# Shaping a nanobody against a bacterial peptidase

The target is a peptidase from Gammaproteobacteria, or possibly one domain of it.

Target sequence: MRIRHKALRRFWMSDGSVRTGLDAAMLPRIRLVLTVLSQSDGPEGMRGNPGWGLHRLKGDLAEFWSVRITGNWRIVFRFENGEAIDVNLVDYH

Starting nanobody, numbered sequentially along the chain: QVQLQESGGGLVQPGGSLRLSCAASGLTSRNFIMGWFRQAPGKEREFVAMIWWSDGETDYADSVKGRFTISRDNGKNTVYLQMDSLKPEDTAVYYCAAGPSYYDSSGRFRSKVSWGQGTQVTVSS

This is the structural model for those sequences.
Amino acid sequence: MRIRHKALRRFWMSDGSVRTGLDAAMLPRIRLVLTVLSQSDGPEGMRGNPGWGLHRLKGDLAEFWSVRITGNWRIVFRFENGEAIDVNLVDYH
Amino acid sequence: QVQLQESGGGLVQPGGSLRLSCAASGLTSRNFIMGWFRQAPGKEREFVAMIWWSDGETDYADSVKGRFTISRDNGKNTVYLQMDSLKPEDTAVYYCAAGPSYYDSSGRFRSKVSWGQGTQVTVSS
Repeated sequence: MRIRHKALRRFWMSDGSVRTGLDAAMLPRIRLVLTVLSQSDGPEGMRGNPGWGLHRLKGDLAEFWSVRITGNWRIVFRFENGEAIDVNLVDYH
Repeated sequence: QVQLQESGGGLVQPGGSLRLSCAASGLTSRNFIMGWFRQAPGKEREFVAMIWWSDGETDYADSVKGRFTISRDNGKNTVYLQMDSLKPEDTAVYYCAAGPSYYDSSGRFRSKVSWGQGTQVTVSS
């Protein structure tokens, strides 16, 4: 799994002990989503989580998928060679 | 089982240099990250630097950028942290971390971060 977002990456690599730059309210969902994503070899591994709102993005981002964290915040990602890559934390408006 | 062996810590004067090493064994994937974290007494563990094994991409904490350099030896599964222009605030236990990839006994891909035991770096006159 390759995480683009710096704060998210540092959080994951530290087993959650480094939380700088992340809202505490997001951390439980972030940890769960990243755990499932790290165990997945494709978007199918992310299915079966109703509250996550898993969907494919459109246009120039059509390779990307999105899951909901809280409010307007999302984790977006794509798969290449059975690995989650370009994993990012974004604010949808 | 990923195992990490750290070395290179010690006592140095301000403005001095140290080079930390971390040798990894038991890595079974090319999709792993190695990095350094540090913890001073009474403080939270903080990120220092990391490197992606596959392509050599790096990330640094702002507090060490320009003074510390992370590098790798592809042939030995070893990373180095070159620490230059050391300051008293760099005093900490430095931990190597490796992860998050392995295949378990059932052949399933797993993600787990492994930690070294730490090496003390002390910057004092």

All structures and binding effects described here are computed, not measured in a laboratory.

## Binder positions 55, 59, 111 and 113

The first variant carries Asp59Gln, which removes a negative charge from the binder's CDR2 loop. The starting design is our reference, meaning the best design so far, and its placement on the target is too uncertain to say what Asp59 touches. Predicted binding is weakened. The variant cannot be placed reliably either, so no contact explains the loss.

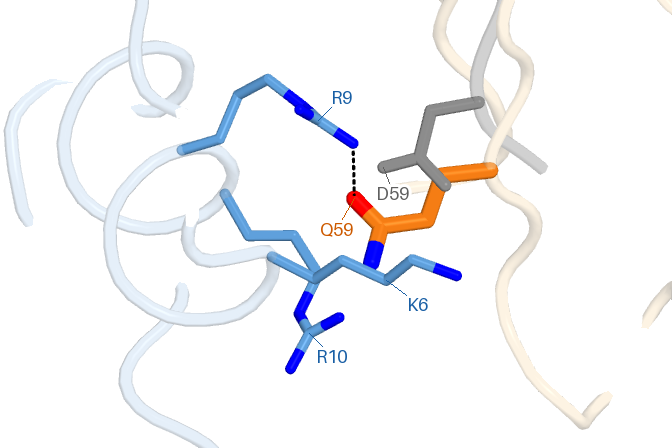
Asp59Gln with target Lys6, Arg9 and Arg10, showing the old side chain in gray, the new one in orange and target residues in blue. Dashes in these pictures mark polar contacts in a single prediction; the text counts only contacts that most of the models share.

Asp55Glu lengthens an acid in CDR2, while Val113Tyr puts an aromatic ring in CDR3. Neither original residue has an assignable partner. Against the target, this variant is predicted to perform worse than the reference. Its docking remains uncertain, and either mutation could be responsible.

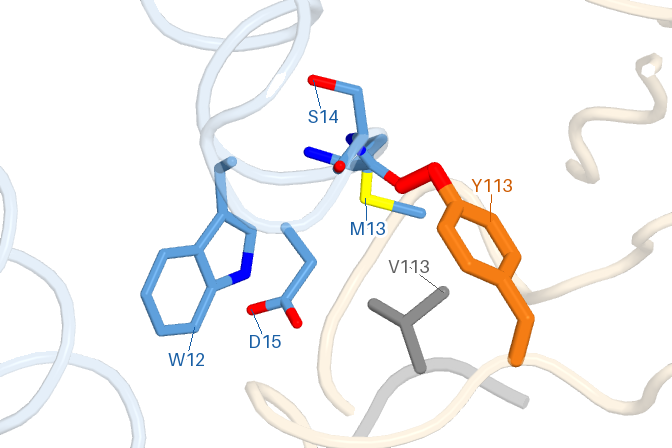
Val113Tyr with target Trp12, Met13, Ser14 and Asp15.

Asp59Ser trades the same unplaced aspartate as before for a small hydroxyl side chain. This binder is expected to bind less avidly than the reference, again without a dependable pose.

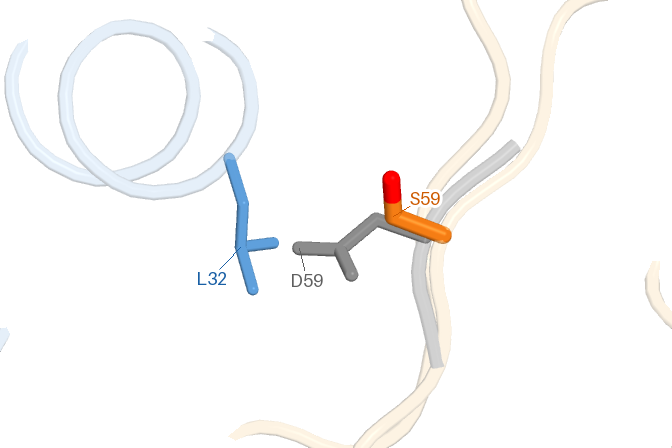
Asp59Ser with target Leu32, the old binder laid onto the new pose.

Ser111Arg and Val113Trp enlarge two CDR3 residues whose contacts are undefined. Modelled with the target, the variant appears to be a weaker binder. The added bulk may fit poorly, but the structure is too uncertain to tell.

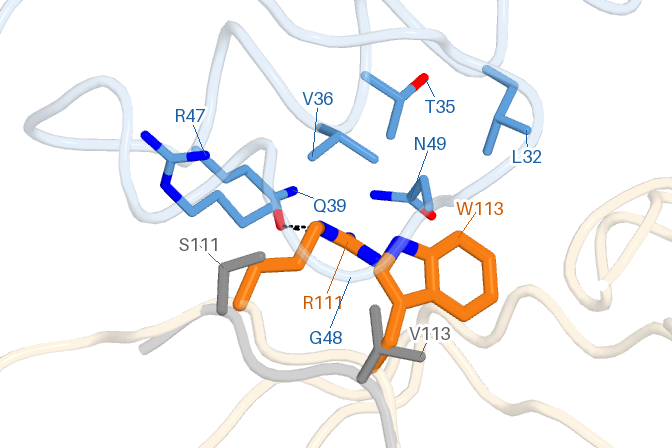
Ser111Arg and Val113Trp with target Leu32, Thr35, Val36, Gln39 and Arg47, the old binder overlaid on the new pose.

Asp59Thr puts a branched, neutral residue in the aspartate's place. The prediction is weakened binding, with no settled orientation. Three different neutral replacements all lose ground, suggesting that the negative charge matters.

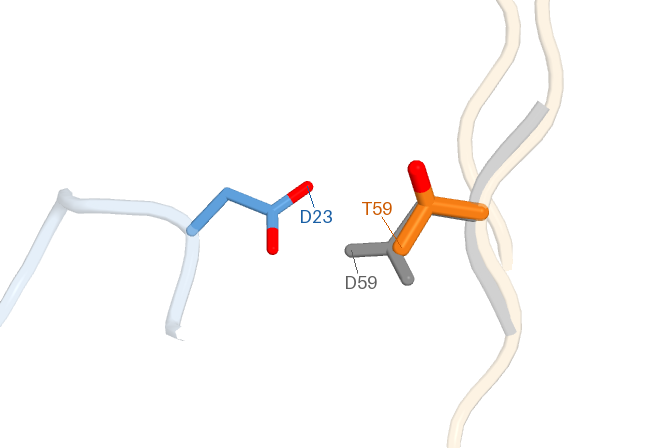
Asp59Thr with target Asp23, the old binder superimposed on the new pose.

## The binder's CDR1 and CDR3 loops

Ile33Leu moves a side-chain branch in CDR1, and Phe109Arg replaces a CDR3 ring with a positive charge. Neither old residue has trustworthy contacts. The variant is predicted to perform better and becomes the reference.

There is now an interface to read. Binder Leu33 rests against Arg9 and Met13 on a target helix, and binder Arg109 hydrogen-bonds to the backbone of target Gly82. Both are plausible anchors, though their contributions cannot be separated.

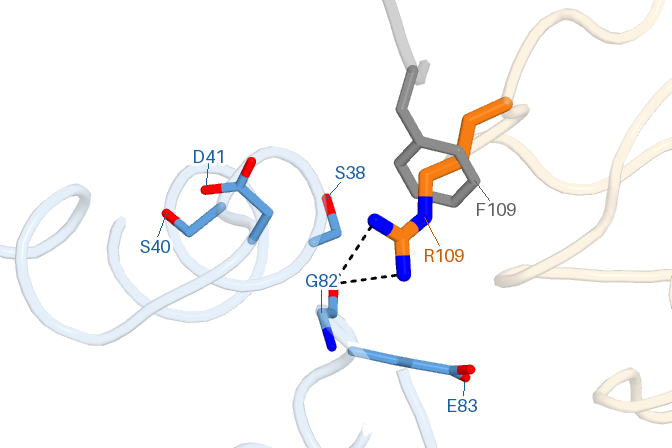
Phe109Arg with target Ser38, Ser40, Asp41, Gly82 and Glu83.

Pro100Tyr replaces a CDR3 proline that lies against target Trp12. This binder is expected to bind far more avidly than the reference, and the mutation is carried forward.

Tyr100 itself makes no lasting contact with the target. Binder Arg109, however, gains a hydrogen bond to the target's Asn81 backbone, packing against Gly82 and a salt bridge with Glu83. Proline restricts the backbone, so removing it may let the loop settle into a better shape.

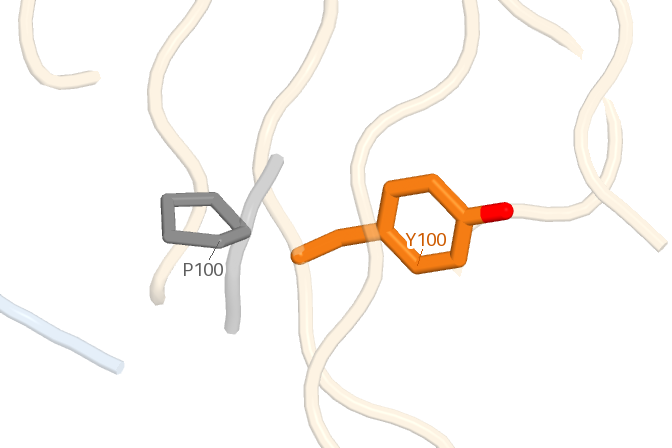
Pro100Tyr, the old binder laid onto the new pose, with no target residue near enough to draw.

Ala97Asp adds a charge at the base of CDR3, where alanine grazes target Met13. In the modelled complex, the variant seems no different as a binder, so the reference stays. Asp97 also only brushes Met13, while binder Trp115 trades its hydrogen bond to the Met13 backbone for one to target Asp15, perhaps an even exchange.

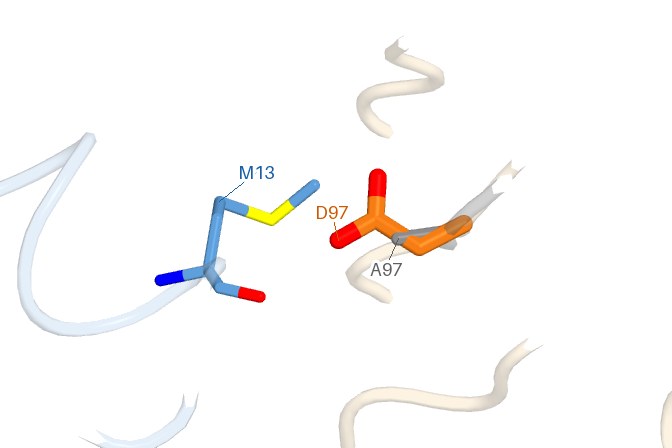
Ala97Asp with target Met13.

Leu33Val shortens the residue lying against target Arg9 and Met13, and Ser101Asn extends a CDR3 residue that just reaches target Glu83. Predicted binding is weakened relative to the reference.

Asn101 hydrogen-bonds to the target's Glu83 and Met1 backbone, but Val33 no longer reaches Arg9, and binder Arg109 loses its packing against target Gly82. The lost packing may outweigh the new bonds.

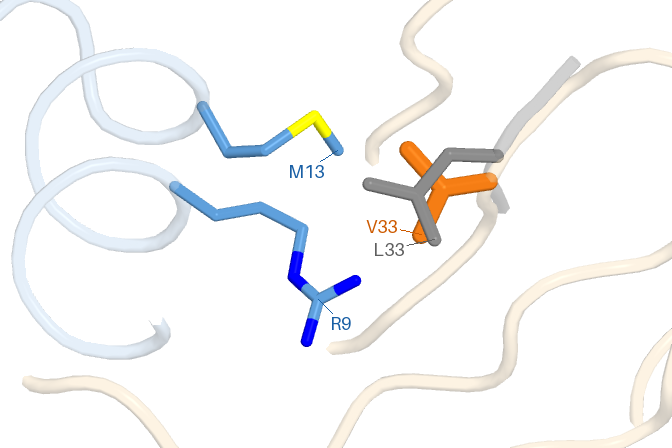
Leu33Val with target Arg9 and Met13.

Gly99Ala and Ser111Pro both restrict CDR3. Gly99 skims target Met13, while Ser111 nestles against target Met1 and Ser38, hydrogen-bonding to both backbones. The variant is predicted to perform on par with the reference and is not kept.

Pro111, which has neither a hydroxyl nor a backbone NH, loses both bonds and sits against target Trp12 and Ser38. Among other shifts, Ala99 packs against Met13 and binder Asp59 gains a salt bridge with target Lys6, which may compensate.

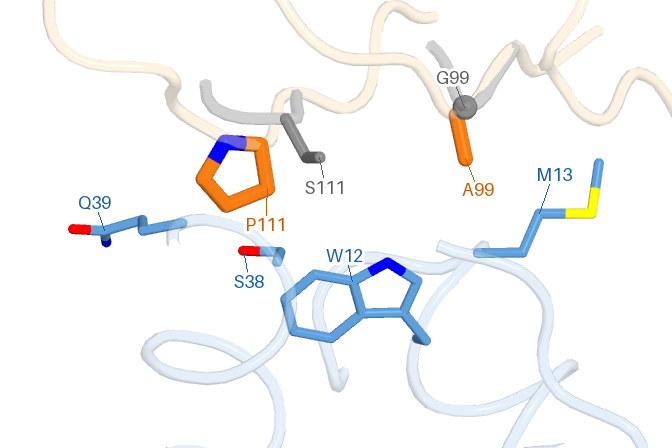
Ser111Pro and Gly99Ala with target Trp12, Met13, Ser38 and Gln39, the old binder overlaid on the new pose.

## Around target Glu83 and Arg2

Tyr103Ile and Arg109Ile put two aliphatic residues in CDR3. Tyr103 has no steady partner, whereas Arg109 engages target Asn81, Gly82 and Glu83. This binder is expected to bind less avidly than the reference.

Ile103 finds no consistent partner either, and Ile109 keeps only the Gly82 contact. Losing arginine's salt bridge and hydrogen bond is the likelier cause, despite a new bond from binder Ser101 to Glu83, but the pair does not isolate it.

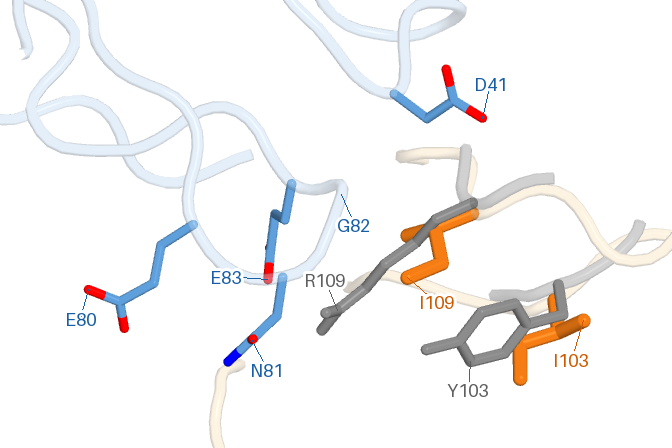
Arg109Ile and Tyr103Ile with target Asp41, Glu80, Asn81, Gly82 and Glu83.

Trp52Glu replaces a CDR2 ring that leans on target Arg2, and Ser101Thr adds a methyl group at the fringe of target Glu83. Modelled in complex, the variant appears to be a stronger binder and becomes the reference.

Thr101 now packs against Glu83, while Glu52 makes only glancing contact with Arg2 and no salt bridge. The gain could reflect threonine's closer fit, a general attraction between the acid and this basic part of the target, or both.

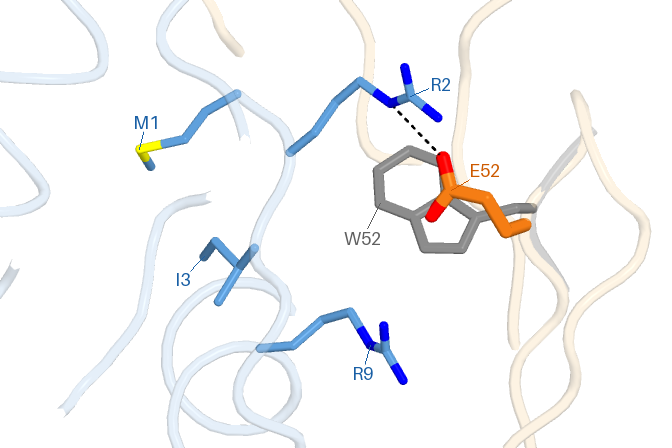
Trp52Glu with target Met1, Arg2, Ile3 and Arg9.

Arg108Tyr and Arg109Asn remove two positive charges from CDR3. Arg108 forms a salt bridge with target Asp41 and bonds to the target's Gln39 backbone, while Arg109 holds the stretch from Asn81 to Glu83. The prediction is weakened binding.

The nanobody docks differently, with Tyr108 against Gln39 and Asn109 contacting target Met1, Trp12 and Ser38. Both salt bridges vanish, suggesting that the arginines help set the binder's orientation.

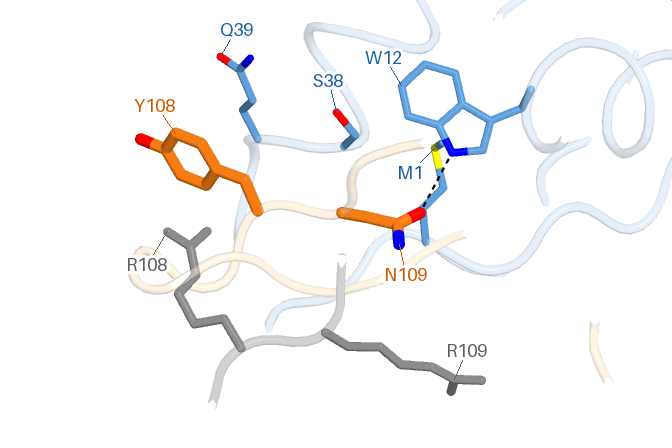
Arg109Asn and Arg108Tyr with target Met1, Trp12, Ser38 and Gln39, the old binder superimposed on the new pose.

## Around target Trp12, Met13 and Ser38

Gly99Asp and Val113Thr make CDR3 more polar where glycine brushes target Met13 and valine covers target Trp12 and Met13. The variant is predicted to perform on par with the reference, which stays in place.

Asp99 hydrogen-bonds to Trp12 and Thr113 to the Met13 backbone. Binder Asp55 gains a salt bridge with target Arg2, but valine's packing and several contacts elsewhere disappear. Gains and losses seem to cancel.

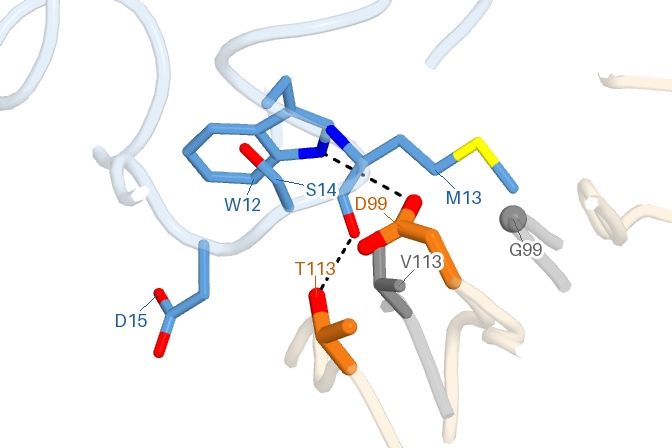
Val113Thr and Gly99Asp with target Trp12, Met13, Ser14 and Asp15.

Arg109Ser and Ser111Asn alter the residues that hold target Glu83 and target Met1 and Ser38, respectively. In the model, this variant appears to be a far weaker binder.

Ser109 bonds to the Ser38 backbone, while Asn111 rests against target Trp12 and Ser38 without serine's hydrogen bonds. Binder Thr101 and Trp115 also lose contacts. Disturbing two anchors at once may explain the size of the drop.

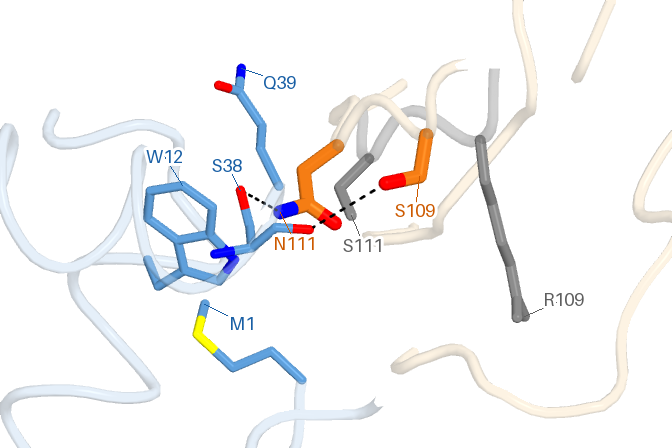
Arg109Ser and Ser111Asn with target Met1, Trp12, Ser38 and Gln39, the old binder laid onto the new pose.

Ser111Ala removes just the hydroxyl from the serine bonded to target Met1 and Ser38. This binder is expected to bind less avidly than the reference.

Alanine preserves the packing and the backbone bond to Ser38, but the bond to Met1 goes, as does a salt bridge between binder Glu44 and target Arg19. The hydroxyl probably matters, and the earlier proline variant may have offset its loss through other contacts.

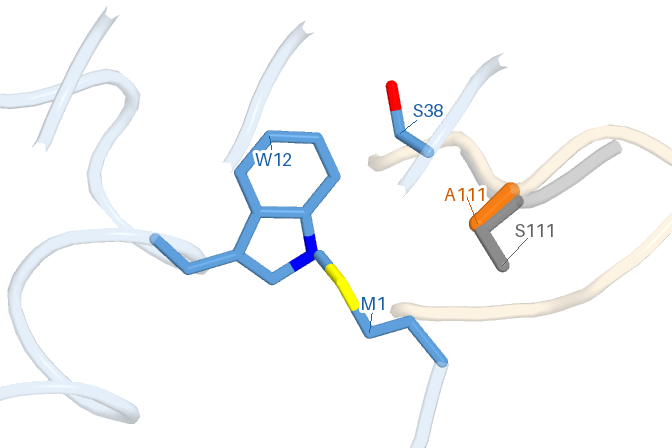
Ser111Ala with target Met1, Trp12 and Ser38.

## The whole interface

The best design combines Ile33Leu, Trp52Glu, Pro100Tyr, Ser101Thr and Phe109Arg. It is predicted to bind far better than the start, through a confidently modelled interface.

Final sequence: QVQLQESGGGLVQPGGSLRLSCAASGLTSRNFLMGWFRQAPGKEREFVAMIEWSDGETDYADSVKGRFTISRDNGKNTVYLQMDSLKPEDTAVYYCAAGYTYYDSSGRRRSKVSWGQGTQVTVSS

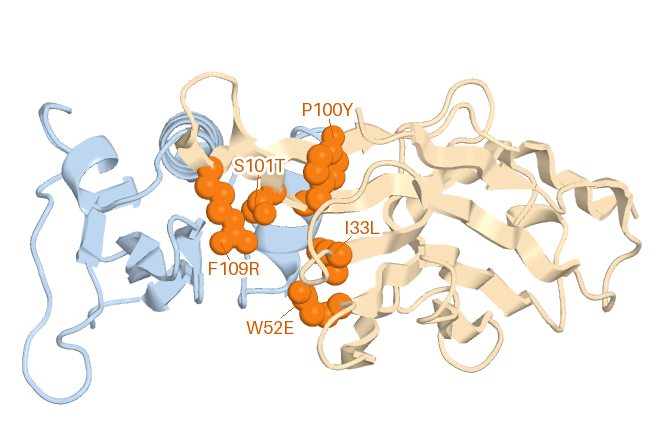
The final complex, with the target in pale blue, the binder in pale orange and side chains that differ from the start as orange spheres.

Along the target's helix, the predictions favor an acid beside a hydrophobic patch. Binder Asp59 forms salt bridges with target Arg9 and Arg10, which may explain the early results with neutral replacements. Binder Leu33, Phe37, Met50 and Val113 surround target Met13.

Facing target Asp41 and Glu83, they favor arginines at binder positions 108 and 109. They also favor serine at 111 to bond with the target's backbone, tyrosine over proline at 100, and Glu52 together with Thr101.

The changes to avoid, on these predictions, are neutralizing Asp59, giving up the salt bridges at 108 and 109, and removing the hydroxyl at 111 without compensation. Extra hydrogen bonds bring no predicted gain here when they come at the cost of existing packing.